User: The target is ribosomal protein L30e of the 50S subunit, from Nitrososphaerota: MKVLEKVIRDAVAADKYKSGVKEVLQSVKGTKLIIVSKSIDSADRAKLEEQAKAANVAVYEYHGTSVQLGKLCNKPFRITAIAIKSGTAAEIEAIMAEKEAAAAK

The starting binder is an antibody Fv: VH: QVQLQQSAAELARPGASVKMSCKASGYTSKYFGFHWVKQRPGQGLEWIGYISIHLGLTEYNQNFKDKTTLTADKSSSTAYMQLNSLTSEDSAVYYCARDDVETWFAYWGQGTLVTVSA VL: DIVLTQSPASLAVSLGQRATISCRASESVKGFGQSFLNWFQQTPGQPPKLLIYGASNLASGVPARFSGSGSGTDFSLNIHPMEEDDTAMYFCQQLLKVPFTFGGGTKLEIK

In silico complex, binder last:
Amino acid sequence: MKVLEKVIRDAVAADKYKSGVKEVLQSVKGTKLIIVSKSIDSADRAKLEEQAKAANVAVYEYHGTSVQLGKLCNKPFRITAIAIKSGTAAEIEAIMAEKEAAAAK
Amino acid sequence: QVQLQQSAAELARPGASVKMSCKASGYTSKYFGFHWVKQRPGQGLEWIGYISIHLGLTEYNQNFKDKTTLTADKSSSTAYMQLNSLTSEDSAVYYCARDDVETWFAYWGQGTLVTVSA
Amino acid sequence: DIVLTQSPASLAVSLGQRATISCRASESVKGFGQSFLNWFQQTPGQPPKLLIYGASNLASGVPARFSGSGSGTDFSLNIHPMEEDDTAMYFCQQLLKVPFTFGGGTKLEIK
């Protein structure tokens, strides 16, 4: 997940992100990628996926907990969902492609 | 065996437009898009841009944003690049390339030669 | 834009000897412990062929006589032993930032 880490850390460093389920739901427009932890509540996950699909925004499920996702974002608190506002098209697609390849195995 | 088949060479006049294609075949993921790269004779390589078939994403080198239009047809796994307002500077071989899971630019088409002459 | 400067522009190497090609980036191409740098081989009339990815990883089907090293801004492609089929142009490429950019190329020949 080296491309994932790069994209997340670059977005956080540039303040081009929104974190938290409510914040993400309010900012789906203009988002390049939504990342959720596996520990996200199923109702919240469903809301995010519905709005992301309507806005044609990809949703990536991070394999770790909200604590681990927070650490990946270089934050001292847990992050259940994060909207990434930066990153190249090739980077976003590589993140999604890597997940698909892993799932097929 | 992933293969990229590009359309035939183009001969065009200055000011015209050309549209070329790159068709992927073999085992590929729906998420792997297409890079486009320009090479003028005896010169280096320039990245033009990228188009995702499935996600509908595009990314252009700013130097080519007004020169090129990238489109794709998901059902045929084909990417298209249109060059507008041709000049002699556009005479080059144009390559398409695709990524693999761990490697970017892993597969290349054979190239499409564009010749712009009065 | 990240500029990649290759040296030398041309190199002639005897069969069986070592060829070393340098690529220097105008700014680091390192992201979270990995370098976003590829090496390509191109023979006349052919598309580029990926040799090395991530600065040092050998691409599928590429002979082990090719190797890459370096990190951050300074990179090398090594060919040892040099063989006749290795006569080609060689390009480095960075993939850290858009626009992705290529080095100017190095022509490698048999001495």

Where does it sit?

Reply: Mainly against two helical stretches of the target, one around Lys6 and the other from Ala89 to Glu100. All structures and binding effects here come from computation, not measurement. Binder residues are marked HC or LC for heavy or light chain and numbered sequentially along each; unmarked residues are the target's. Each variant is compared with the parent, the best design so far.

User: LC Phe32, in CDR-L1, lies against Glu5, Lys6 and Arg9. Characterise the effect of leucine in its place.

Reply: Predicted binding suffers, and no reliable pose emerges. A flat aromatic ring probably suits the long lysine and arginine side chains better than branched leucine does.

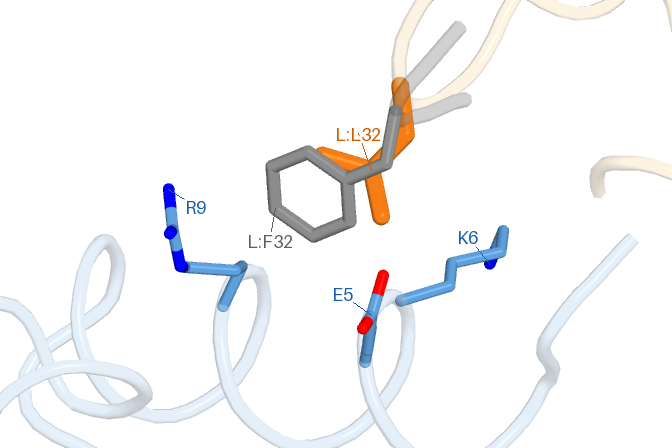
Leucine in place of LC Phe32 near Glu5, Lys6 and Arg9, with the old side chain gray, the new one orange and target residues blue. Each close-up shows one of several predicted models, with close polar atoms joined by dashes; some don't hold up in repeat predictions, and the text doesn't count them.

User: LC Phe36, in the same loop, touches Lys6. Does tyrosine there affect binding?

Reply: It seems to: predicted binding improves, and this becomes the parent. The ring still meets Lys6, while HC Tyr50 loses a hydrogen bond to Glu93. The hydroxyl may suit these polar surroundings, but the contacts don't explain the gain.

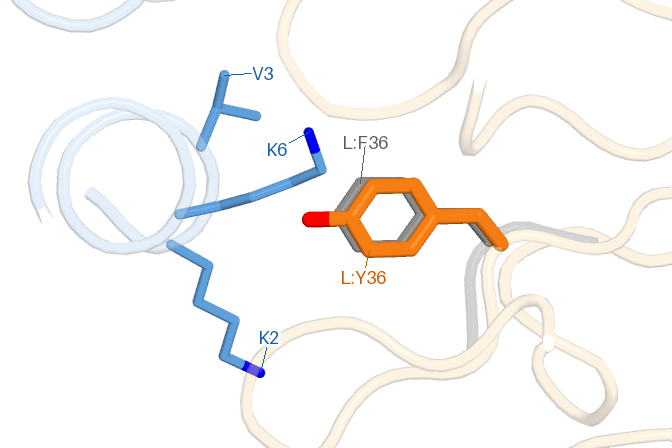
Tyrosine in place of LC Phe36, with Lys2, Val3 and Lys6.

User: Sort tyrosine in place of LC Phe32, now touching Lys6 and Arg9, as stronger, weaker or no change.

Reply: Essentially no predicted change, so the parent stays. Tyrosine keeps both contacts and hydrogen-bonds to Asp10. The binder also picks up Met1, but LC Gln34 leaves Lys2. The ring appears to matter more than the hydroxyl.

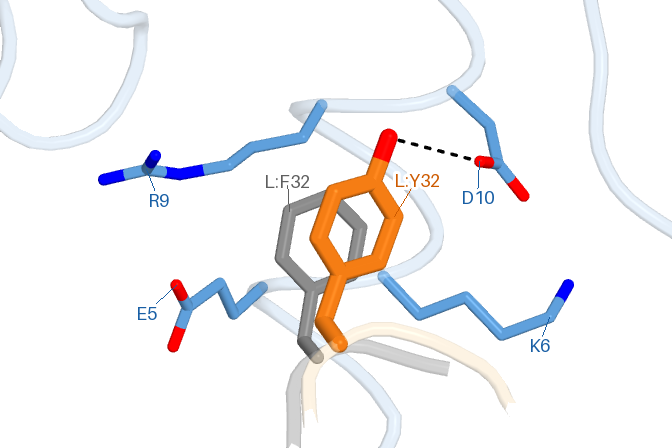
Tyrosine in place of LC Phe32, with Glu5, Lys6, Arg9 and Asp10.

User: HC Tyr31, in CDR-H1, rests on Glu93, Met96, Ala97 and Glu100. How does methionine there affect the favourability of binding?

Reply: It falls sharply in the prediction, with no dependable pose. A flexible chain probably cannot replace tyrosine across these turns of helix.

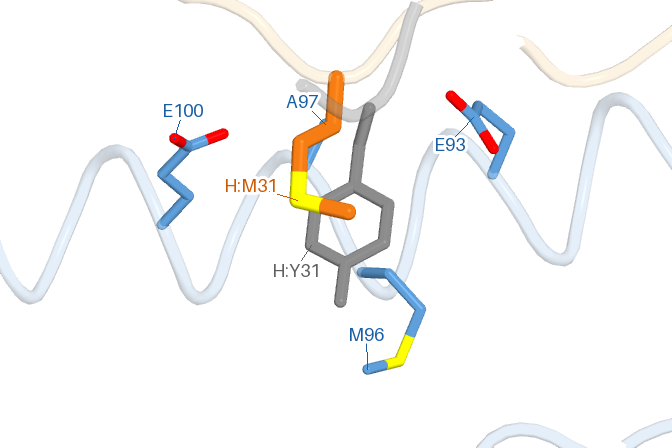
Methionine in place of HC Tyr31, with Glu93, Met96, Ala97 and Glu100.

User: HC Tyr50, in CDR-H2, covers Ala89, Ala90 and Glu93. What is the effect of leucine there?

Reply: Predicted binding suffers badly, and the binder cannot be placed with confidence. The small alanines leave a flat patch that likely suits tyrosine's ring.

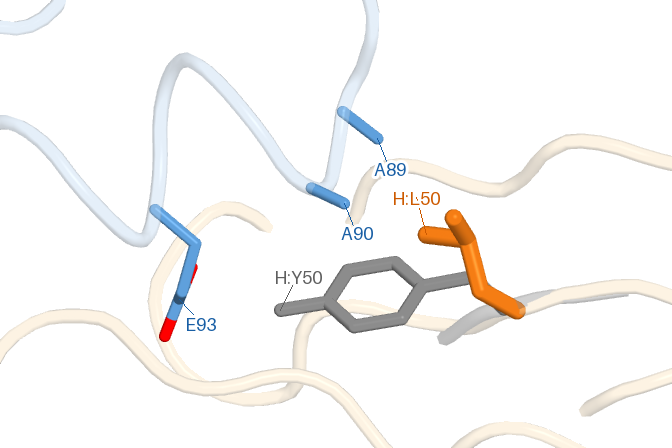
Leucine in place of HC Tyr50, overlaid on the parent's pose beside Ala89, Ala90 and Glu93.

User: Tell me whether phenylalanine in place of HC Tyr31, on that stretch from Glu93 to Glu100, affects binding.

Reply: It seems to: predicted binding weakens greatly, and the pose is uncertain. Only the hydroxyl is gone, which suggests it matters, although the parent's contacts show no hydrogen bond from it.

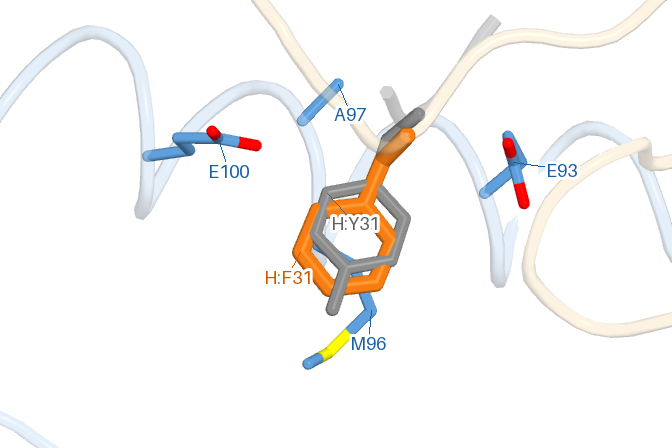
Phenylalanine in place of HC Tyr31, with Glu93, Met96, Ala97 and Glu100.

User: HC Leu55, in CDR-H2, leans on Glu93. With phenylalanine there, is the binder stronger, weaker or unchanged?

Reply: Much weaker, by prediction, with no trustworthy pose. The larger, rigid ring may not fit beside the helix.

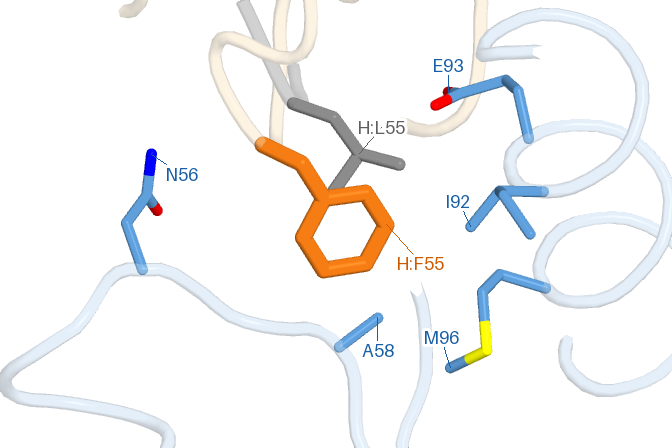
Phenylalanine in place of HC Leu55, with Asn56, Ala58, Ile92, Glu93 and Met96.

User: HC Asp99, in CDR-H3, makes no lasting contact with the target. What does asparagine there do to the favourability of binding?

Reply: It goes up in the prediction, giving a new parent. HC Asn99 makes no lasting contact either, but hydrogen bonds appear from HC Tyr50 and the HC Gly33 backbone to Glu93, and between the backbones of HC Glu102 and Met1. Removing a negative charge may ease the approach to a glutamate-rich helix, or settle the loop.

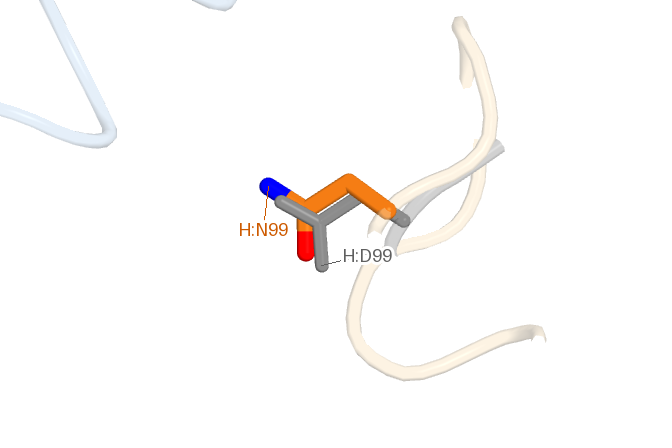
Asparagine in place of HC Asp99, with no target residue close enough to draw.

User: HC Ser29, in CDR-H1, hydrogen-bonds to Glu100. Characterise arginine in its place.

Reply: Predicted binding is about the same, so the parent stays. Arginine lies against Glu100 without a salt bridge. The HC Tyr31 backbone bonds to Glu100 and HC Glu102 pairs with Lys2, but HC Gly33 loses its bond to Glu93. These changes may cancel.

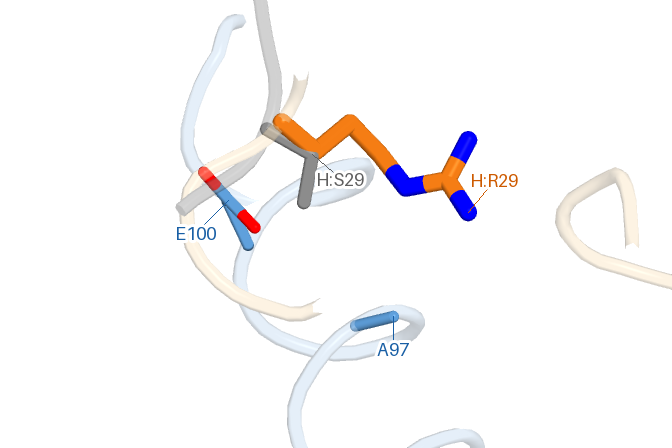
Arginine in place of HC Ser29, with Ala97 and Glu100.

User: Take phenylalanine in place of HC Tyr31, alanine in place of LC Tyr36 and glutamine in place of LC Leu96. HC Tyr31 spans Glu93 to Glu100. LC Tyr36 now touches Met1 and Lys6 and bonds to the Lys2 backbone. LC Leu96, in CDR-L3, meets Lys6 through packing and a backbone hydrogen bond. Is binding affected?

Reply: It seems so: predicted binding is far weaker. HC Phe31 reaches only Ala97 and Glu100, LC Ala36 loses steady contact, and LC Gln96 keeps just the backbone bond. Other contacts with Met1 and Lys2 also disappear. The HC edit was very costly alone, so the LC edits cannot be judged separately.

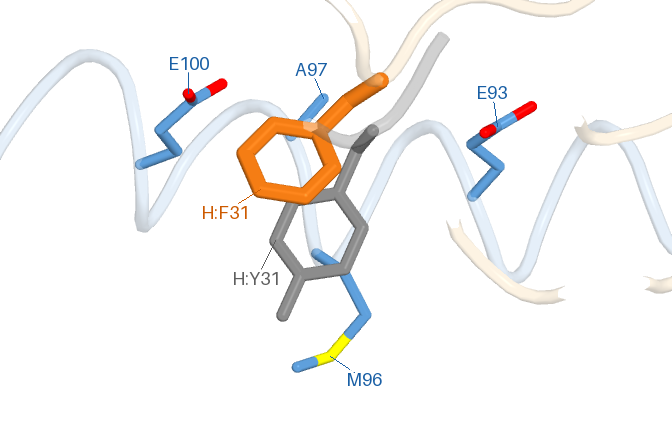
Phenylalanine in place of HC Tyr31, with Glu93, Met96, Ala97 and Glu100.

User: How would you sort aspartate in place of HC Tyr31, which covers Glu93, Met96, Ala97 and Glu100?

Reply: As a much weaker predicted binder. Aspartate only grazes Glu93, and HC Ser29 loses its bond to Glu100, though HC Phe32 gains Ala97. A short acid between glutamates probably sacrifices packing and adds repulsion.

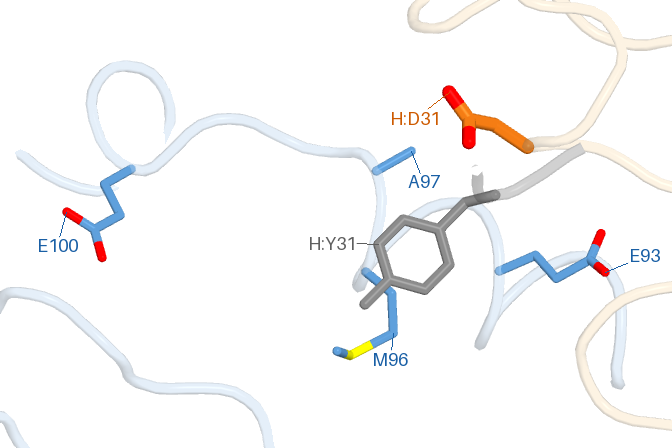
Aspartate in place of HC Tyr31, with Glu93, Met96, Ala97 and Glu100.

User: HC Tyr50 now rests on Ala89 and Ala90 and hydrogen-bonds to Glu93. How favourable is binding with tryptophan there?

Reply: Far less so, as modelled. Tryptophan touches all three but makes no hydrogen bond. Since leucine also fares poorly, the position seems to need tyrosine's particular shape, and perhaps its hydroxyl.

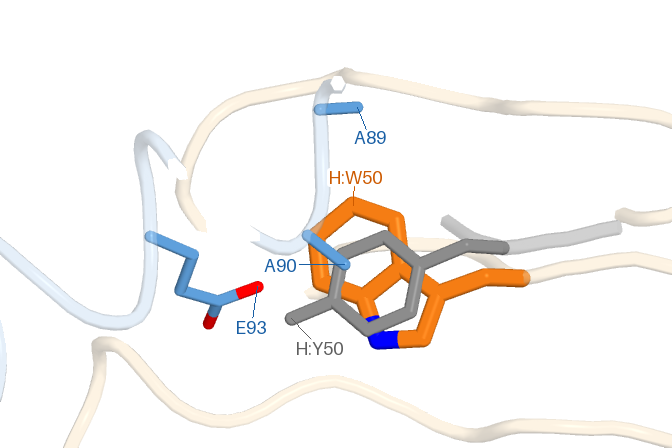
Tryptophan in place of HC Tyr50, with Ala89, Ala90 and Glu93.

User: Describe the effect of tyrosine in place of HC Ser29, the hydrogen-bond partner of Glu100.

Reply: Predicted binding is largely unaltered, and the parent stays. Tyrosine contacts Glu100 and Ala101, and the HC Tyr31 backbone bonds to Glu100. Bonds to Glu93 and Lys2 are lost elsewhere, as is a contact with Ile92. The serine's own bond looks dispensable.

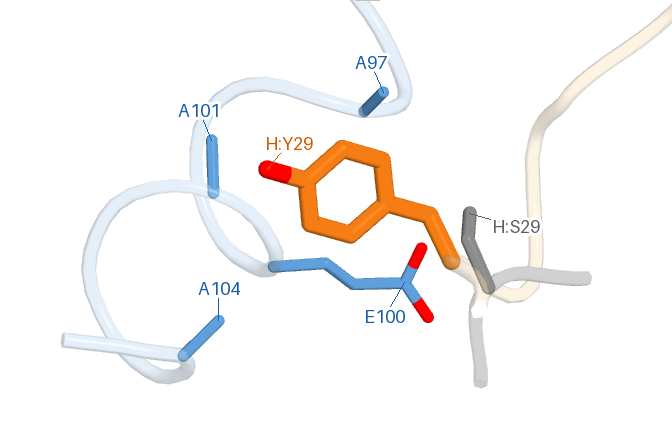
Tyrosine in place of HC Ser29, with Ala97, Glu100, Ala101 and Ala104.

User: HC Phe32, in CDR-H1, bonds to Glu93 through its backbone. Does tyrosine there matter?

Reply: It doesn't appear to in the prediction, so the edit is dropped. The bond persists, as expected for one that needs no side chain, while HC Leu55 slips off Ile92.

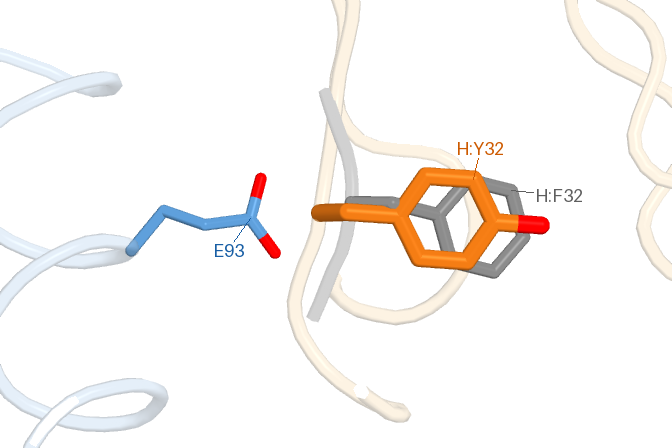
Tyrosine in place of HC Phe32, with Glu93.

User: Consider glutamine in place of HC His54, with phenylalanine in place of both LC Gly31 and LC Leu96. HC His54, in CDR-H2, brushes Glu93; LC Gly31, in CDR-L1, has no stable contact; LC Leu96 packs against and backbone-bonds to Lys6. Stronger, weaker or no change?

Reply: Stronger, by prediction, and all three edits enter the parent. LC Phe31 now lies across Glu5, Lys6 and Arg9, while LC Phe96 and HC Gln54 keep their predecessors' contacts. More aromatic surface against long, basic side chains is a plausible reason, but this variant cannot divide the credit.

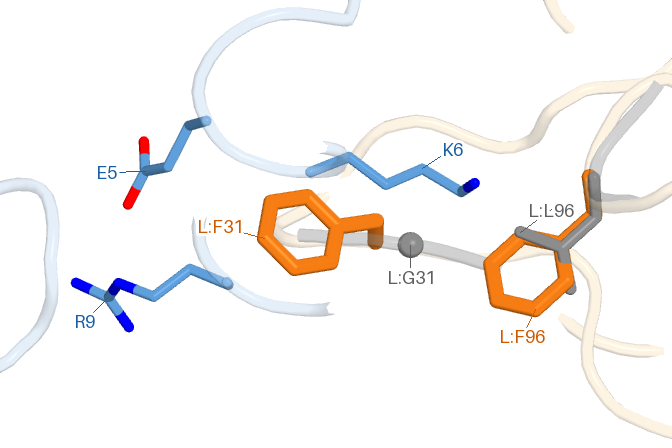
Phenylalanine in place of LC Leu96 and LC Gly31, with Glu5, Lys6 and Arg9.

User: LC Phe96 meets Lys6 through both ring and backbone. How does putting leucine back affect the favourability of binding?

Reply: It goes down in the prediction, so LC Phe96 stays. Leucine makes the same kinds of contact, suggesting that the ring fits the lysine better, perhaps through cation–π attraction. This isolates a contribution from LC Phe96, but leaves its two companion edits unresolved.

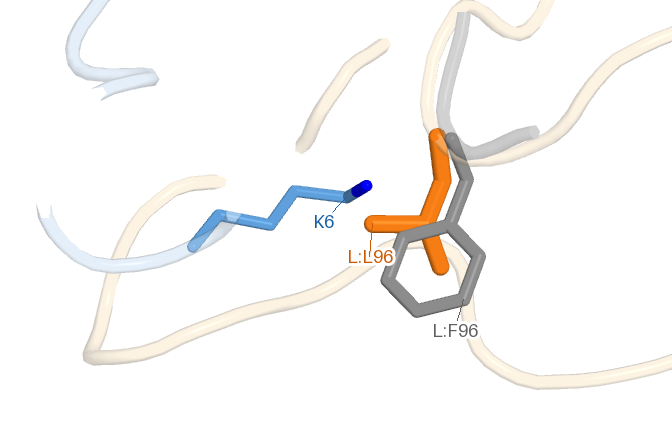
Leucine in place of LC Phe96, with Lys6.

User: Characterise histidine in place of HC Ser29, glycine in place of HC Phe32 and arginine in place of HC Glu102. The serine bonds to Glu100, the phenylalanine now only skims Glu93, and the glutamate, in CDR-H3, has no persistent contact.

Reply: Predicted binding hardly changes, so the parent stays. HC Arg102 forms a salt bridge with Glu98, and touches and backbone-bonds to Met1. HC His29 only brushes Glu100, while the backbones of HC Gly32 and HC Tyr31 bond to Glu93 and Glu100 respectively. Gains may offset losses, or exposed polar contacts may be worth little.

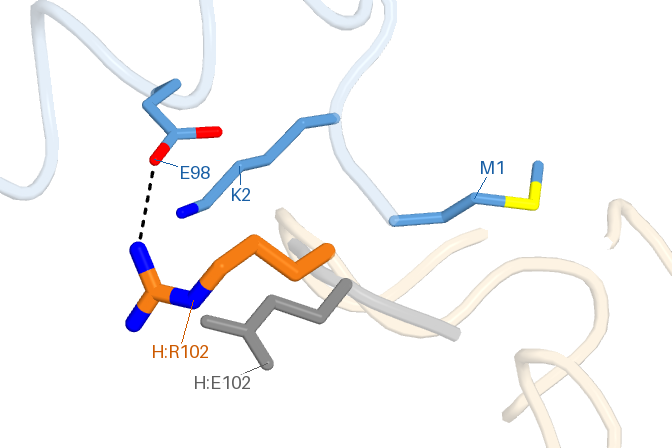
Arginine in place of HC Glu102, with Met1, Lys2 and Glu98.

User: Which design is best overall?

Reply: The one carrying HC Gln54, HC Asn99, LC Phe31, LC Tyr36 and LC Phe96. It is predicted to bind far better than the start, with a confidently modelled interface.

Its sequence is: VH: QVQLQQSAAELARPGASVKMSCKASGYTSKYFGFHWVKQRPGQGLEWIGYISIQLGLTEYNQNFKDKTTLTADKSSSTAYMQLNSLTSEDSAVYYCARNDVETWFAYWGQGTLVTVSA VL: DIVLTQSPASLAVSLGQRATISCRASESVKFFGQSYLNWFQQTPGQPPKLLIYGASNLASGVPARFSGSGSGTDFSLNIHPMEEDDTAMYFCQQLFKVPFTFGGGTKLEIK

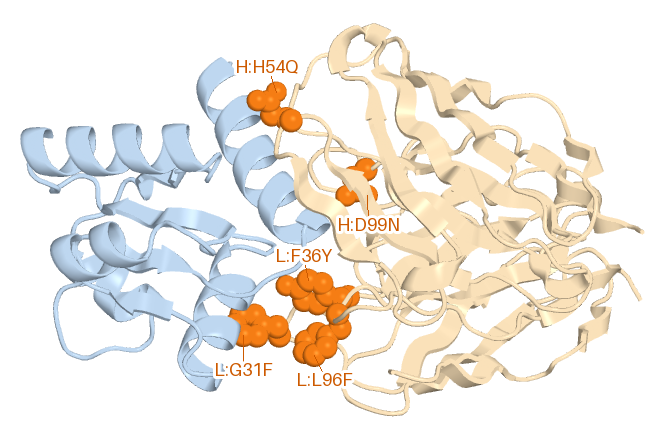
The whole final complex, with the target pale blue, the binder pale orange and side chains that differ from the start as orange spheres.

User: What does this target want from a binder?

Reply: On the helix from Ala89 to Glu100, the predictions favor tyrosine specifically at HC 31 and HC 50, and leucine over phenylalanine at HC 55. Glu93 is the polar hub, bonded by HC Tyr50, HC Ser52 and the HC Gly33 backbone. HC Trp104 covers Ala90, Glu91 and Ala94, though its importance is untested.

Around Lys6 and Arg9, they favor aromatic rings: phenylalanine or tyrosine at LC 32, tyrosine at LC 36 and phenylalanine at LC 96. LC Phe31 joins this cluster, with its own share unknown. HC 29 and HC 32 look tolerant.

The predictions argue against replacing either key HC tyrosine, even with another aromatic, against leucine at LC 32 or LC 96, and against aspartate at HC 31 or HC 99, where neutral asparagine does better without steadily touching the target.